Q: The target is a carrier domain-containing protein from Sorangium, possibly just one domain of it: MKVRTKADVWRCVLETVEELMEDLDQEPGELTPDLTLMGDLGIKSMDVIHLILLLKDRIGRSLTYKDVFGEEQQPPGDLSLAQLSDLVCRGLRITA

The starting minibinder is: QSLKSRIHWRLFRRFKDQAENDPEAWVALFLILDAVDEGEYDEEDEDETVDELARRFNEDVKRRKAEMARKRRRRRRRRRR

Modelled complex:
């Protein structure tokens, strides 16, 4: 999948979350932009790293851990799917 | 699958259980995964790269825990009045 637009990134995030939830043997239900990874979807901080690994493989472009987690050297706080999508867009320099 | 991706997955699988339960280990894992992002790997020797980063992880965790133990001893001495 070529990722060039914000819509492409959103689709990628959704597909990756579905892949992660299948790997965890969980059913996510309908995924909406306001659902949060930890609070709503119930995944753990290491599952977020797992998600980023899957996302990096799916996108195939140079997305880094710092793009998502920033410079803070501590386990991340919760993120909504929209926030994750926005962070990925910024890391890939996608504005449209 | 790229070499970088293979190294990332090997390190993640090796340390995820430890890092899930230990914030110091989480930070150590993040740092070696970031090191791979920055190109700290030998394209000719995947196994040696993984082993070296794993040693770095273990040393980092040990160092961070020793620093925390020193801080606790200093605080206890201040409270002994």
């Amino acid at each position: 999948m070529k990722v060039r637009t914000k819509a492409d990134v959103w689709r990628c995030v959704l597909e990756t979350v579905e892949e992660l939830m299948e790997d965890l043997d969980q059913e996510p239900g309908e995924l909406t932009p306001d659902l949060t990874l930890m609070g709503d979807l119930g995944i753990k901080s290491m599952d977020v790293i797992h998600l980023i690994l899957l996302l990096k493989d799916r996108i195939g472009r140079s997305l880094t851990y710092k793009d998502v987690f920033g410079e803070e050297q501590q386990p991340p706080g919760d993120l909504s799917l929209a926030q994750l999508s926005d962070l990925v867009c910024r890391g890939l320099r996608i504005t449209a | 699958q790229s070499l970088k991706s293979r190294i990332h997955w090997r390190l993640f699988r090796r340390f995820k259980d430890q890092a899930e339960n230990d914030p110091e280990a989480w930070v150590a894992l993040f740092l070696i995964l970031d090191a791979v992002d920055e190109g700290e790997y030998d394209e000719e020797d995947e196994d040696e790269t993984v082993d070296e980063l794993a040693r770095r992880f273990n040393e980092d965790v040990k160092r961070r825990k020793a620093e925390m133990a020193r801080k606790r001893r200093r605080r206890r001495r201040r409270r002994r009045r």

A: All structures and binding effects discussed here are computed, not measured.

Q: The first trial mutates the binder with Phe12Asn. What happens?

A: Predicted affinity falls sharply. Phe12, on the binder's first helix, lies against target Met46, Ile49, His50 and Leu53, and with asparagine no reliable complex emerges. A small polar side chain probably cannot cover this largely hydrophobic patch.

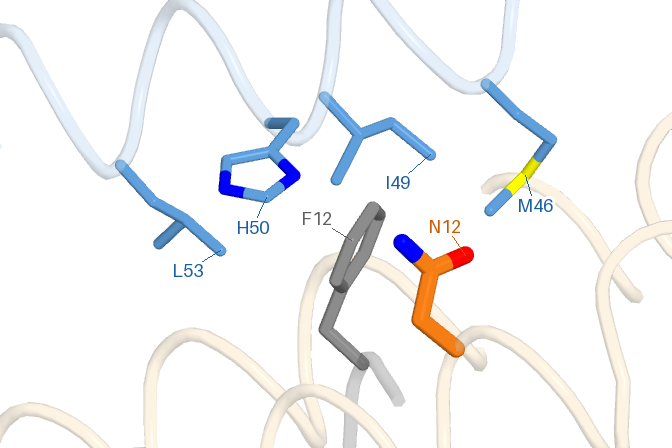
Phe12Asn beside target Met46, Ile49, His50 and Leu53, with the old side chain gray, the new one orange and target residues blue. Throughout, dashed lines are the polar contacts of just the one model drawn; the text goes by what most predictions agree on, which may be fewer bonds.

Q: What about Ser5Tyr, earlier on that helix?

A: It is expected to be a much weaker binder. Serine hydrogen-bonds to target Asp57, whereas tyrosine only leans on Leu53, Leu54 and Asp57. Binder Trp9 also loses target Leu54 and its Asp57 hydrogen bond, and Phe12 loses Leu53, suggesting that the ring crowds its neighbours.

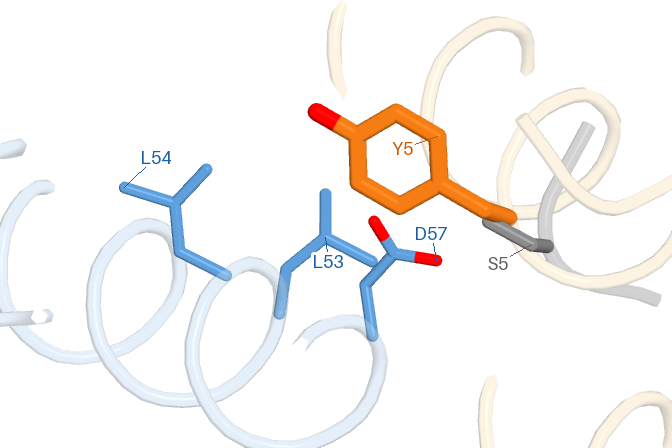
Ser5Tyr with target Leu53, Leu54 and Asp57.

Q: And Trp26Glu, on the second helix?

A: Computed binding goes up, making this the reference, the design that later trials build on and are compared with. Tryptophan spans target Met46, Ile49, Phe69 and Gln74 to Pro76. Glutamate keeps only Met46 and Pro75 but hydrogen-bonds to Ser45, while binder Phe30 gains target Gln74 and Pro75. The polar bond or a better-seated helix may outweigh the lost surface.

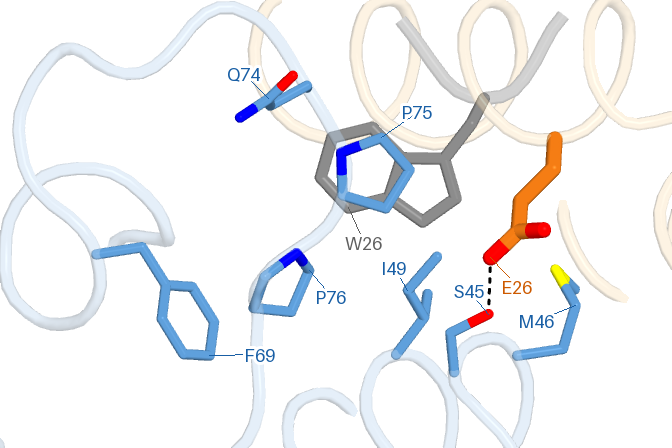
Trp26Glu among target Ser45, Met46, Ile49, Phe69 and Pro75.

Q: How do His8Gln and Asp37Glu fare together?

A: Predicted affinity is higher, and both join the reference. Gln8 keeps histidine's contact with target Leu53 and adds a hydrogen bond to Lys56. Glu37 retains the salt bridge to Lys56 and, being longer, trades a hydrogen bond to the target's Tyr65 backbone for bonds to Ser62 and the Leu63 backbone. Either mutation could be responsible.

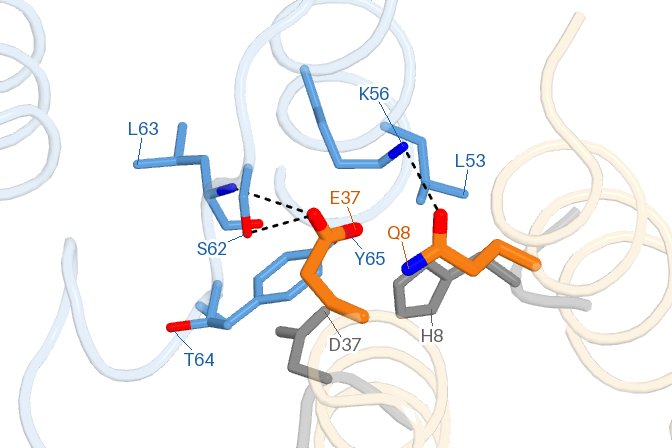
Asp37Glu and His8Gln near target Leu53, Lys56, Ser62 and Leu63.

Q: Next come Phe12Tyr, Glu26Phe and Phe30Glu.

A: Computed binding is about the same, so the reference stands. Tyr12 covers the same patch and hydrogen-bonds to target His50. Phe26 gives up the bond to target Ser45 but reaches Ile49, Tyr65 and Pro76, while Glu30 keeps only Tyr65, losing Ile49, Gln73 and Gln74. Gains and losses may cancel.

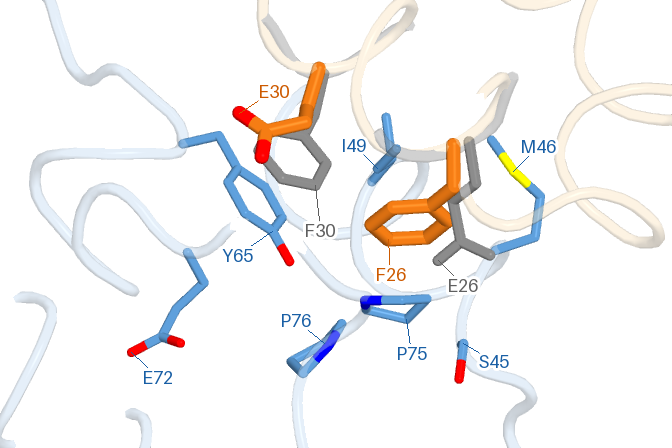
Glu26Phe and Phe30Glu near target Ser45, Ile49, Tyr65 and Pro75.

Q: What do Trp9Tyr, Glu20Ile and Glu37Ile do?

A: They lower predicted affinity greatly, leaving no dependable model of the complex. In the reference, Trp9 rests on target His50, Leu53 and Leu54, and Glu20 on Met46. Isoleucine cannot reproduce Glu37's salt bridge or hydrogen bonds, a plausible cause, though the trial does not separate the mutations.

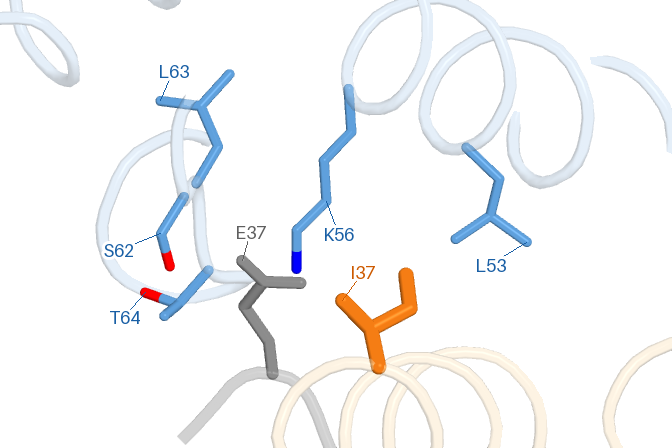
Glu37Ile with target Lys56, Ser62, Leu63 and Thr64.

Q: And Phe12Gly with Arg64Glu?

A: Computed binding drops steeply, and the binder's placement becomes uncertain. Glycine leaves no side chain for the target's hydrophobic patch, which may be explanation enough given the asparagine result. However, Arg64, on the binder's third helix, also hydrogen-bonds to target Gln73 in the reference.

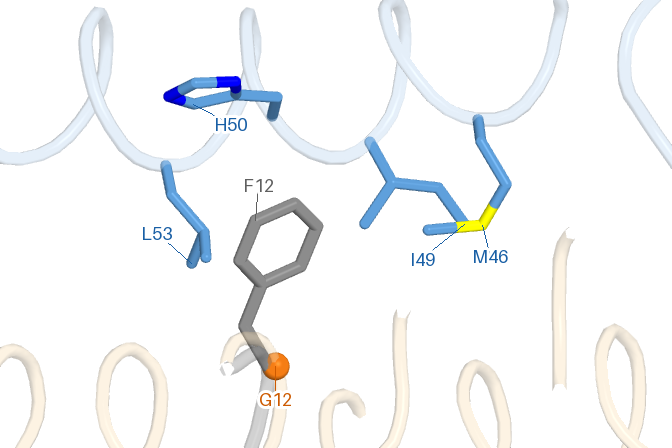
Phe12Gly, laid onto the earlier design's pose, by target Met46, Ile49, His50 and Leu53.

Q: What comes of Ser5Lys, Phe12Asp and Val27Gly?

A: A far weaker binder is expected, with no trustworthy binding arrangement. Aspartate would put a charge against the hydrophobic patch. The mutations also remove the serine bonded to target Asp57 and the valine touching Gln73 to Pro75, so the cost may be shared.

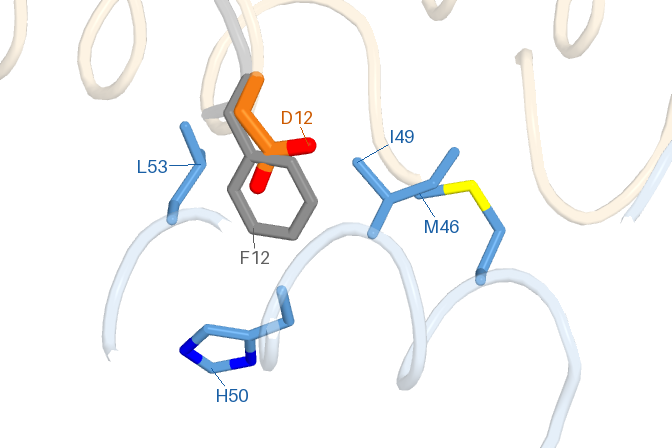
Phe12Asp, overlaid on the earlier design's pose, facing target Met46, Ile49, His50 and Leu53.

Q: How about Trp9Met alone?

A: Predicted affinity holds about level, and Trp9 stays. Methionine still touches target His50 and Leu53 but loses Leu54 and the hydrogen bond to Asp57, while binder Ser5 gains one to target Lys56. A flexible hydrophobic side chain apparently suffices here.

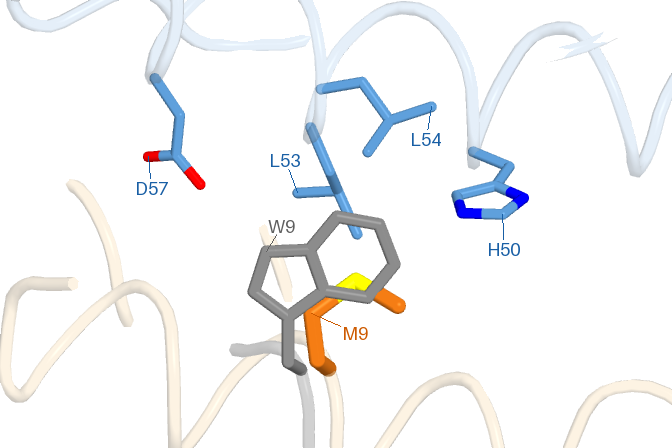
Trp9Met with target His50, Leu53, Leu54 and Asp57.

Q: And Glu20Ile with Val27Glu?

A: There is little change in computed binding, and neither is kept. Ile20 only grazes target Met46, and Glu27 merely brushes Gln74 where valine meets Gln73 to Pro75. Binder Arg64 also loses its bond to target Gln73, so these contacts all seem peripheral.

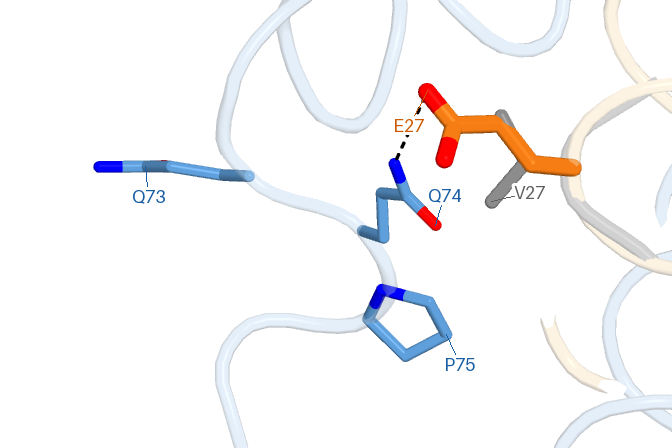
Val27Glu beside target Gln73, Gln74 and Pro75.

Q: What follows from Ser5Leu and Asp34Tyr?

A: Predicted affinity is lower. Leu5 touches target Lys56 and Asp57 without serine's hydrogen bond. Asp34, on the second helix, hydrogen-bonds to the backbone of target Tyr65 and Lys66, while tyrosine just lies against Tyr65 and Gln73. Binder Gln8 also loses its bond to target Lys56. Packing seems a poor substitute for these polar links.

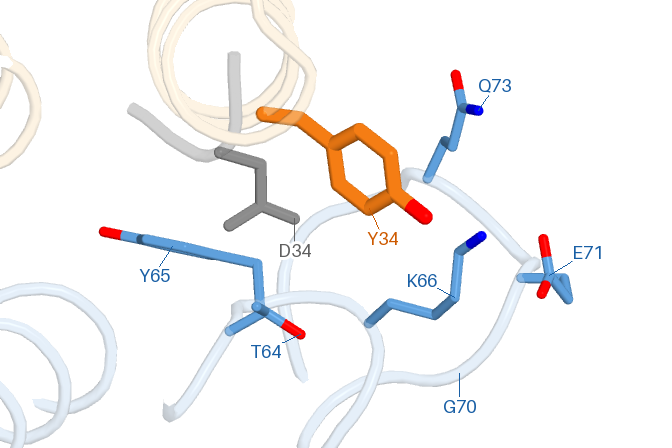
Asp34Tyr near target Thr64, Tyr65, Lys66 and Gln73.

Q: What does Glu38Gln do?

A: Computed binding goes down. Glu38, also on the second helix, rests on target Thr64 and forms a salt bridge with Lys66, whereas glutamine hardly reaches either. Since the two side chains are similar in shape, the missing charge is the likely cause.

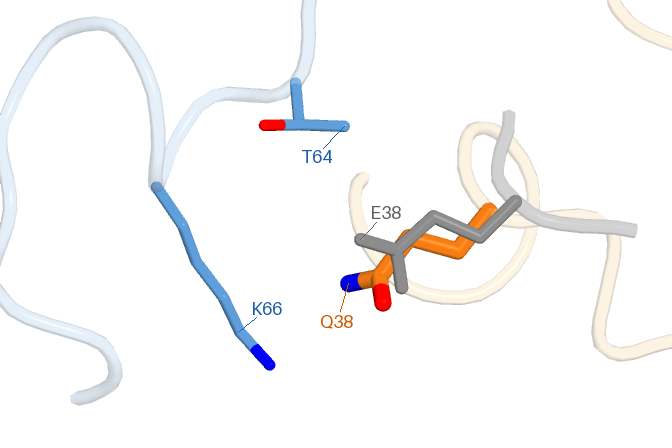
Glu38Gln with target Thr64 and Lys66.

Q: Now Phe12Tyr, Phe30Arg and Arg78Pro?

A: Predicted affinity rises, and all three enter the reference. Tyr12 covers the same patch as phenylalanine. Arg30 keeps contact with target Ile49, Tyr65 and Gln73 and adds hydrogen bonds to the backbone of Glu72 and Gln73. Position 78, in a binder loop, has no lasting target contact before or after. Arginine's bonds may help, but no mutation is isolated.

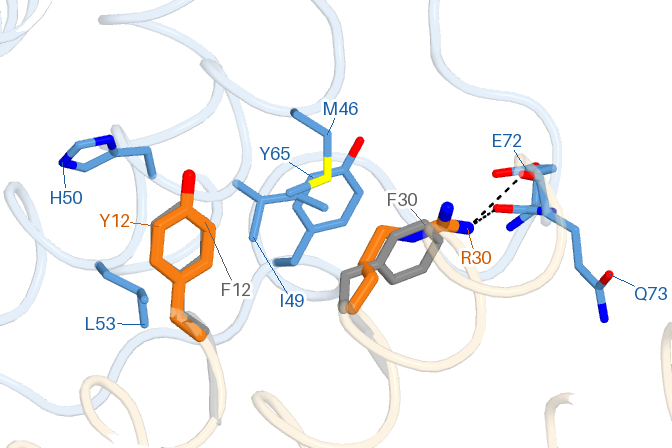
Phe30Arg and Phe12Tyr with target Met46, Ile49, His50, Tyr65, Glu72 and Gln73.

Q: What about Tyr12Met with Val27Ile?

A: The design is expected to bind about as well, and the reference stays. Met12 reaches target Met46, Ile49, His50 and Leu53 just as tyrosine does, suggesting that hydrophobic bulk matters more than a ring. Ile27 has only a faint version of valine's contact with target Gln73.

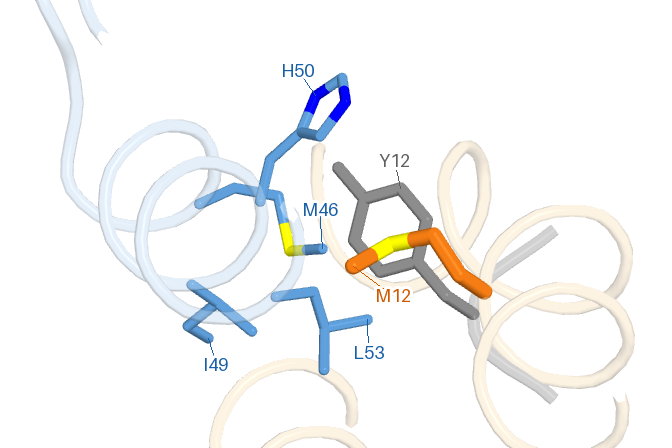
Tyr12Met against target Met46, Ile49, His50 and Leu53.

Q: And Arg30Thr?

A: Predicted affinity is essentially unchanged, so Arg30 remains. Threonine still touches target Ile49 and Tyr65 and replaces arginine's backbone bonds with a hydrogen bond to Gln73, which binder Asp34 now bonds to as well. Arginine's length and charge therefore look optional.

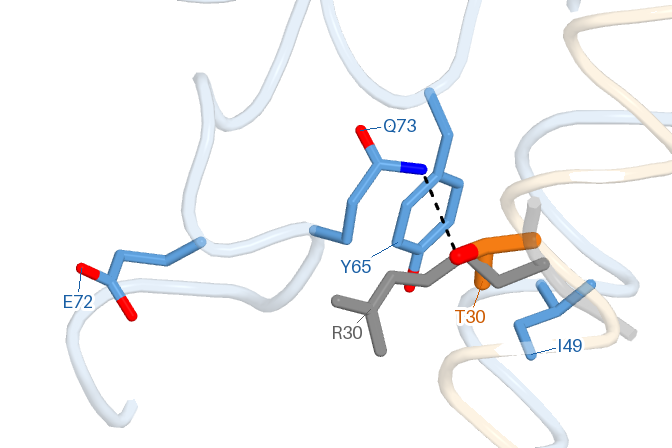
Arg30Thr with target Ile49, Tyr65, Glu72 and Gln73.

Q: How do Lys16Arg and Glu26Lys turn out?

A: Computed binding stays about where it is, and neither carries forward. Position 16, on the first helix, only skims target Met46 either way. Lys26, like glutamate, hydrogen-bonds to target Ser45 and touches Met46, so the sign of the charge seems unimportant here.

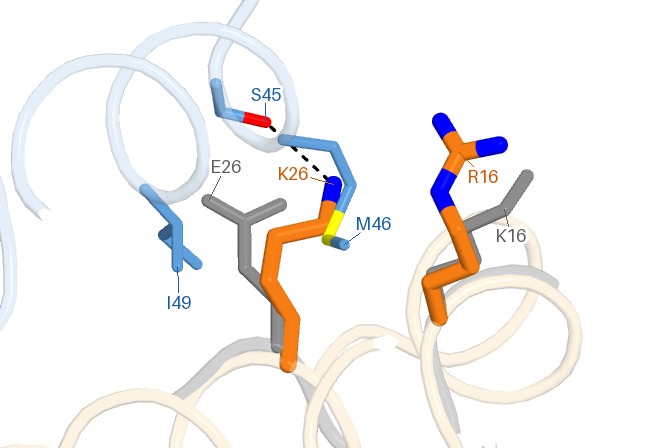
Glu26Lys and Lys16Arg near target Ser45, Met46 and Ile49.

Q: What about Glu26His, Arg30Ile and Asp34Trp?

A: This is expected to be a weaker binder. His26 gains target Ile49 and Pro75 but loses the Ser45 hydrogen bond. Ile30 and Trp34 still touch the target but drop the backbone bonds to Glu72 and Gln73, and to Tyr65 and Lys66, respectively. Binder Glu38's salt bridge goes too. The combined loss of polar contacts probably explains the decline.

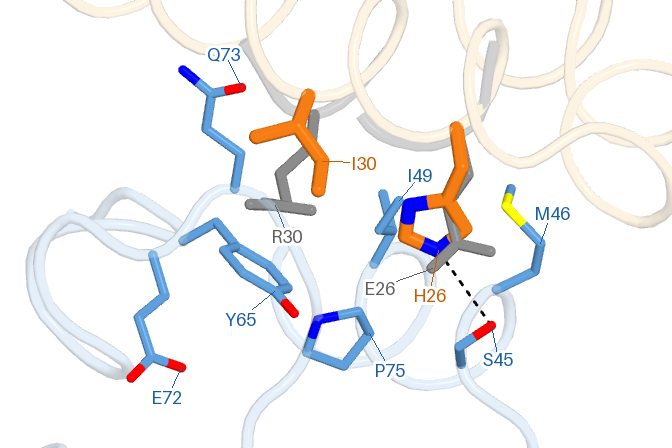
Arg30Ile and Glu26His near target Ser45, Ile49, Tyr65, Glu72 and Gln73.

Q: And Gln8Met with Asp34Tyr?

A: Predicted affinity is much lower. Met8 touches target Leu53 and Lys56 but lacks glutamine's hydrogen bond, and Tyr34 again forfeits the bonds to the target's Tyr65 and Lys66 backbone. Every aromatic replacement of Asp34 accompanies a fall, though always alongside other mutations.

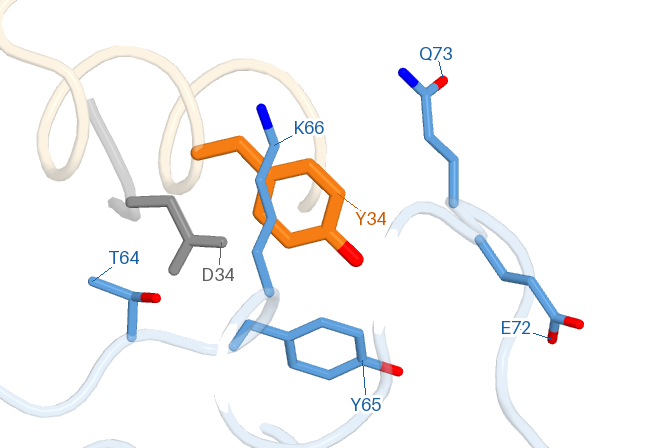
Asp34Tyr beside target Thr64, Tyr65, Lys66 and Gln73.

Q: What does Glu20Lys do?

A: It leaves computed binding about the same and is not kept. Both side chains touch target Met46 from the first helix, presumably through their hydrocarbon stems, which would explain why reversing the charge matters little.

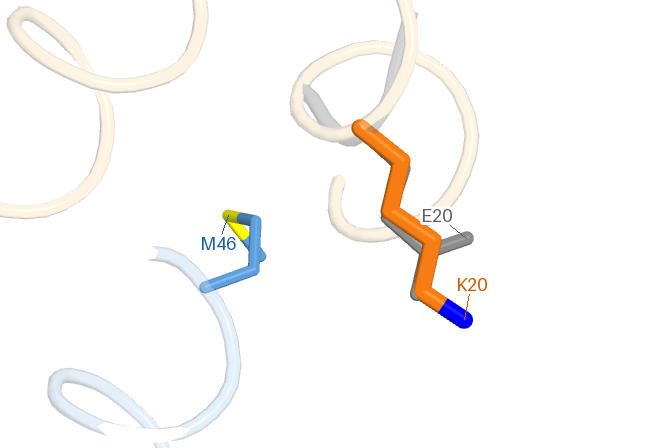
Glu20Lys next to target Met46.

Q: Which design is best overall?

A: The one carrying His8Gln, Phe12Tyr, Trp26Glu, Phe30Arg, Asp37Glu and Arg78Pro. Its interface is confidently modelled, and its predicted affinity is far higher than the starting design's.

Its sequence is: QSLKSRIQWRLYRRFKDQAENDPEAEVALRLILDAVEEGEYDEEDEDETVDELARRFNEDVKRRKAEMARKRRRRRRPRRR

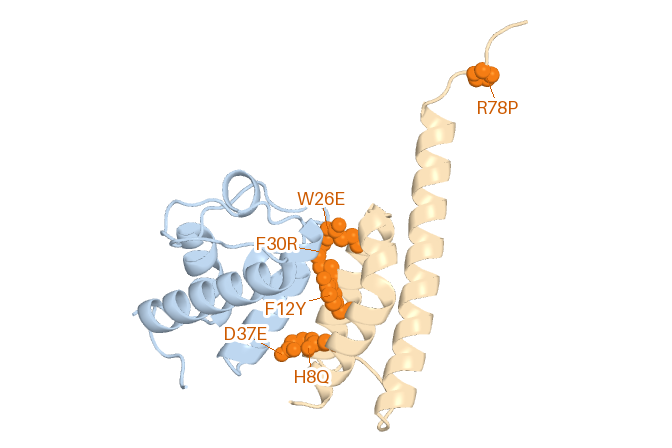
The whole final complex, with the target pale blue, the binder pale orange and side chains that differ from the start as orange spheres.

Q: What does this target want from a binder?

A: The predictions favor a hydrophobic centre with polar contacts around it. Binder position 12 needs a large, mostly nonpolar side chain, such as phenylalanine, tyrosine or methionine, over target Met46, Ile49, His50 and Leu53. Tryptophan or methionine suits neighbouring position 9.

Around that centre, they favor Ser5 for target Asp57, Gln8 and Glu37 for Lys56 and the nearby loop, Asp34 for the Tyr65 and Lys66 backbone, and Glu38 for Lys66's charge. The evidence for positions 8, 34 and 37 comes only from combined mutations. Glutamate or lysine works at 26, arginine or threonine works at 30, and positions 16, 20 and 27 appear tolerant.

They argue against small residues at 12, whether polar, charged or glycine, and against bulk at 5, tryptophan at 26, aromatic rings at 34 and removing the charge at 38. Extra packing generally does not repay the loss of well-placed polar contacts.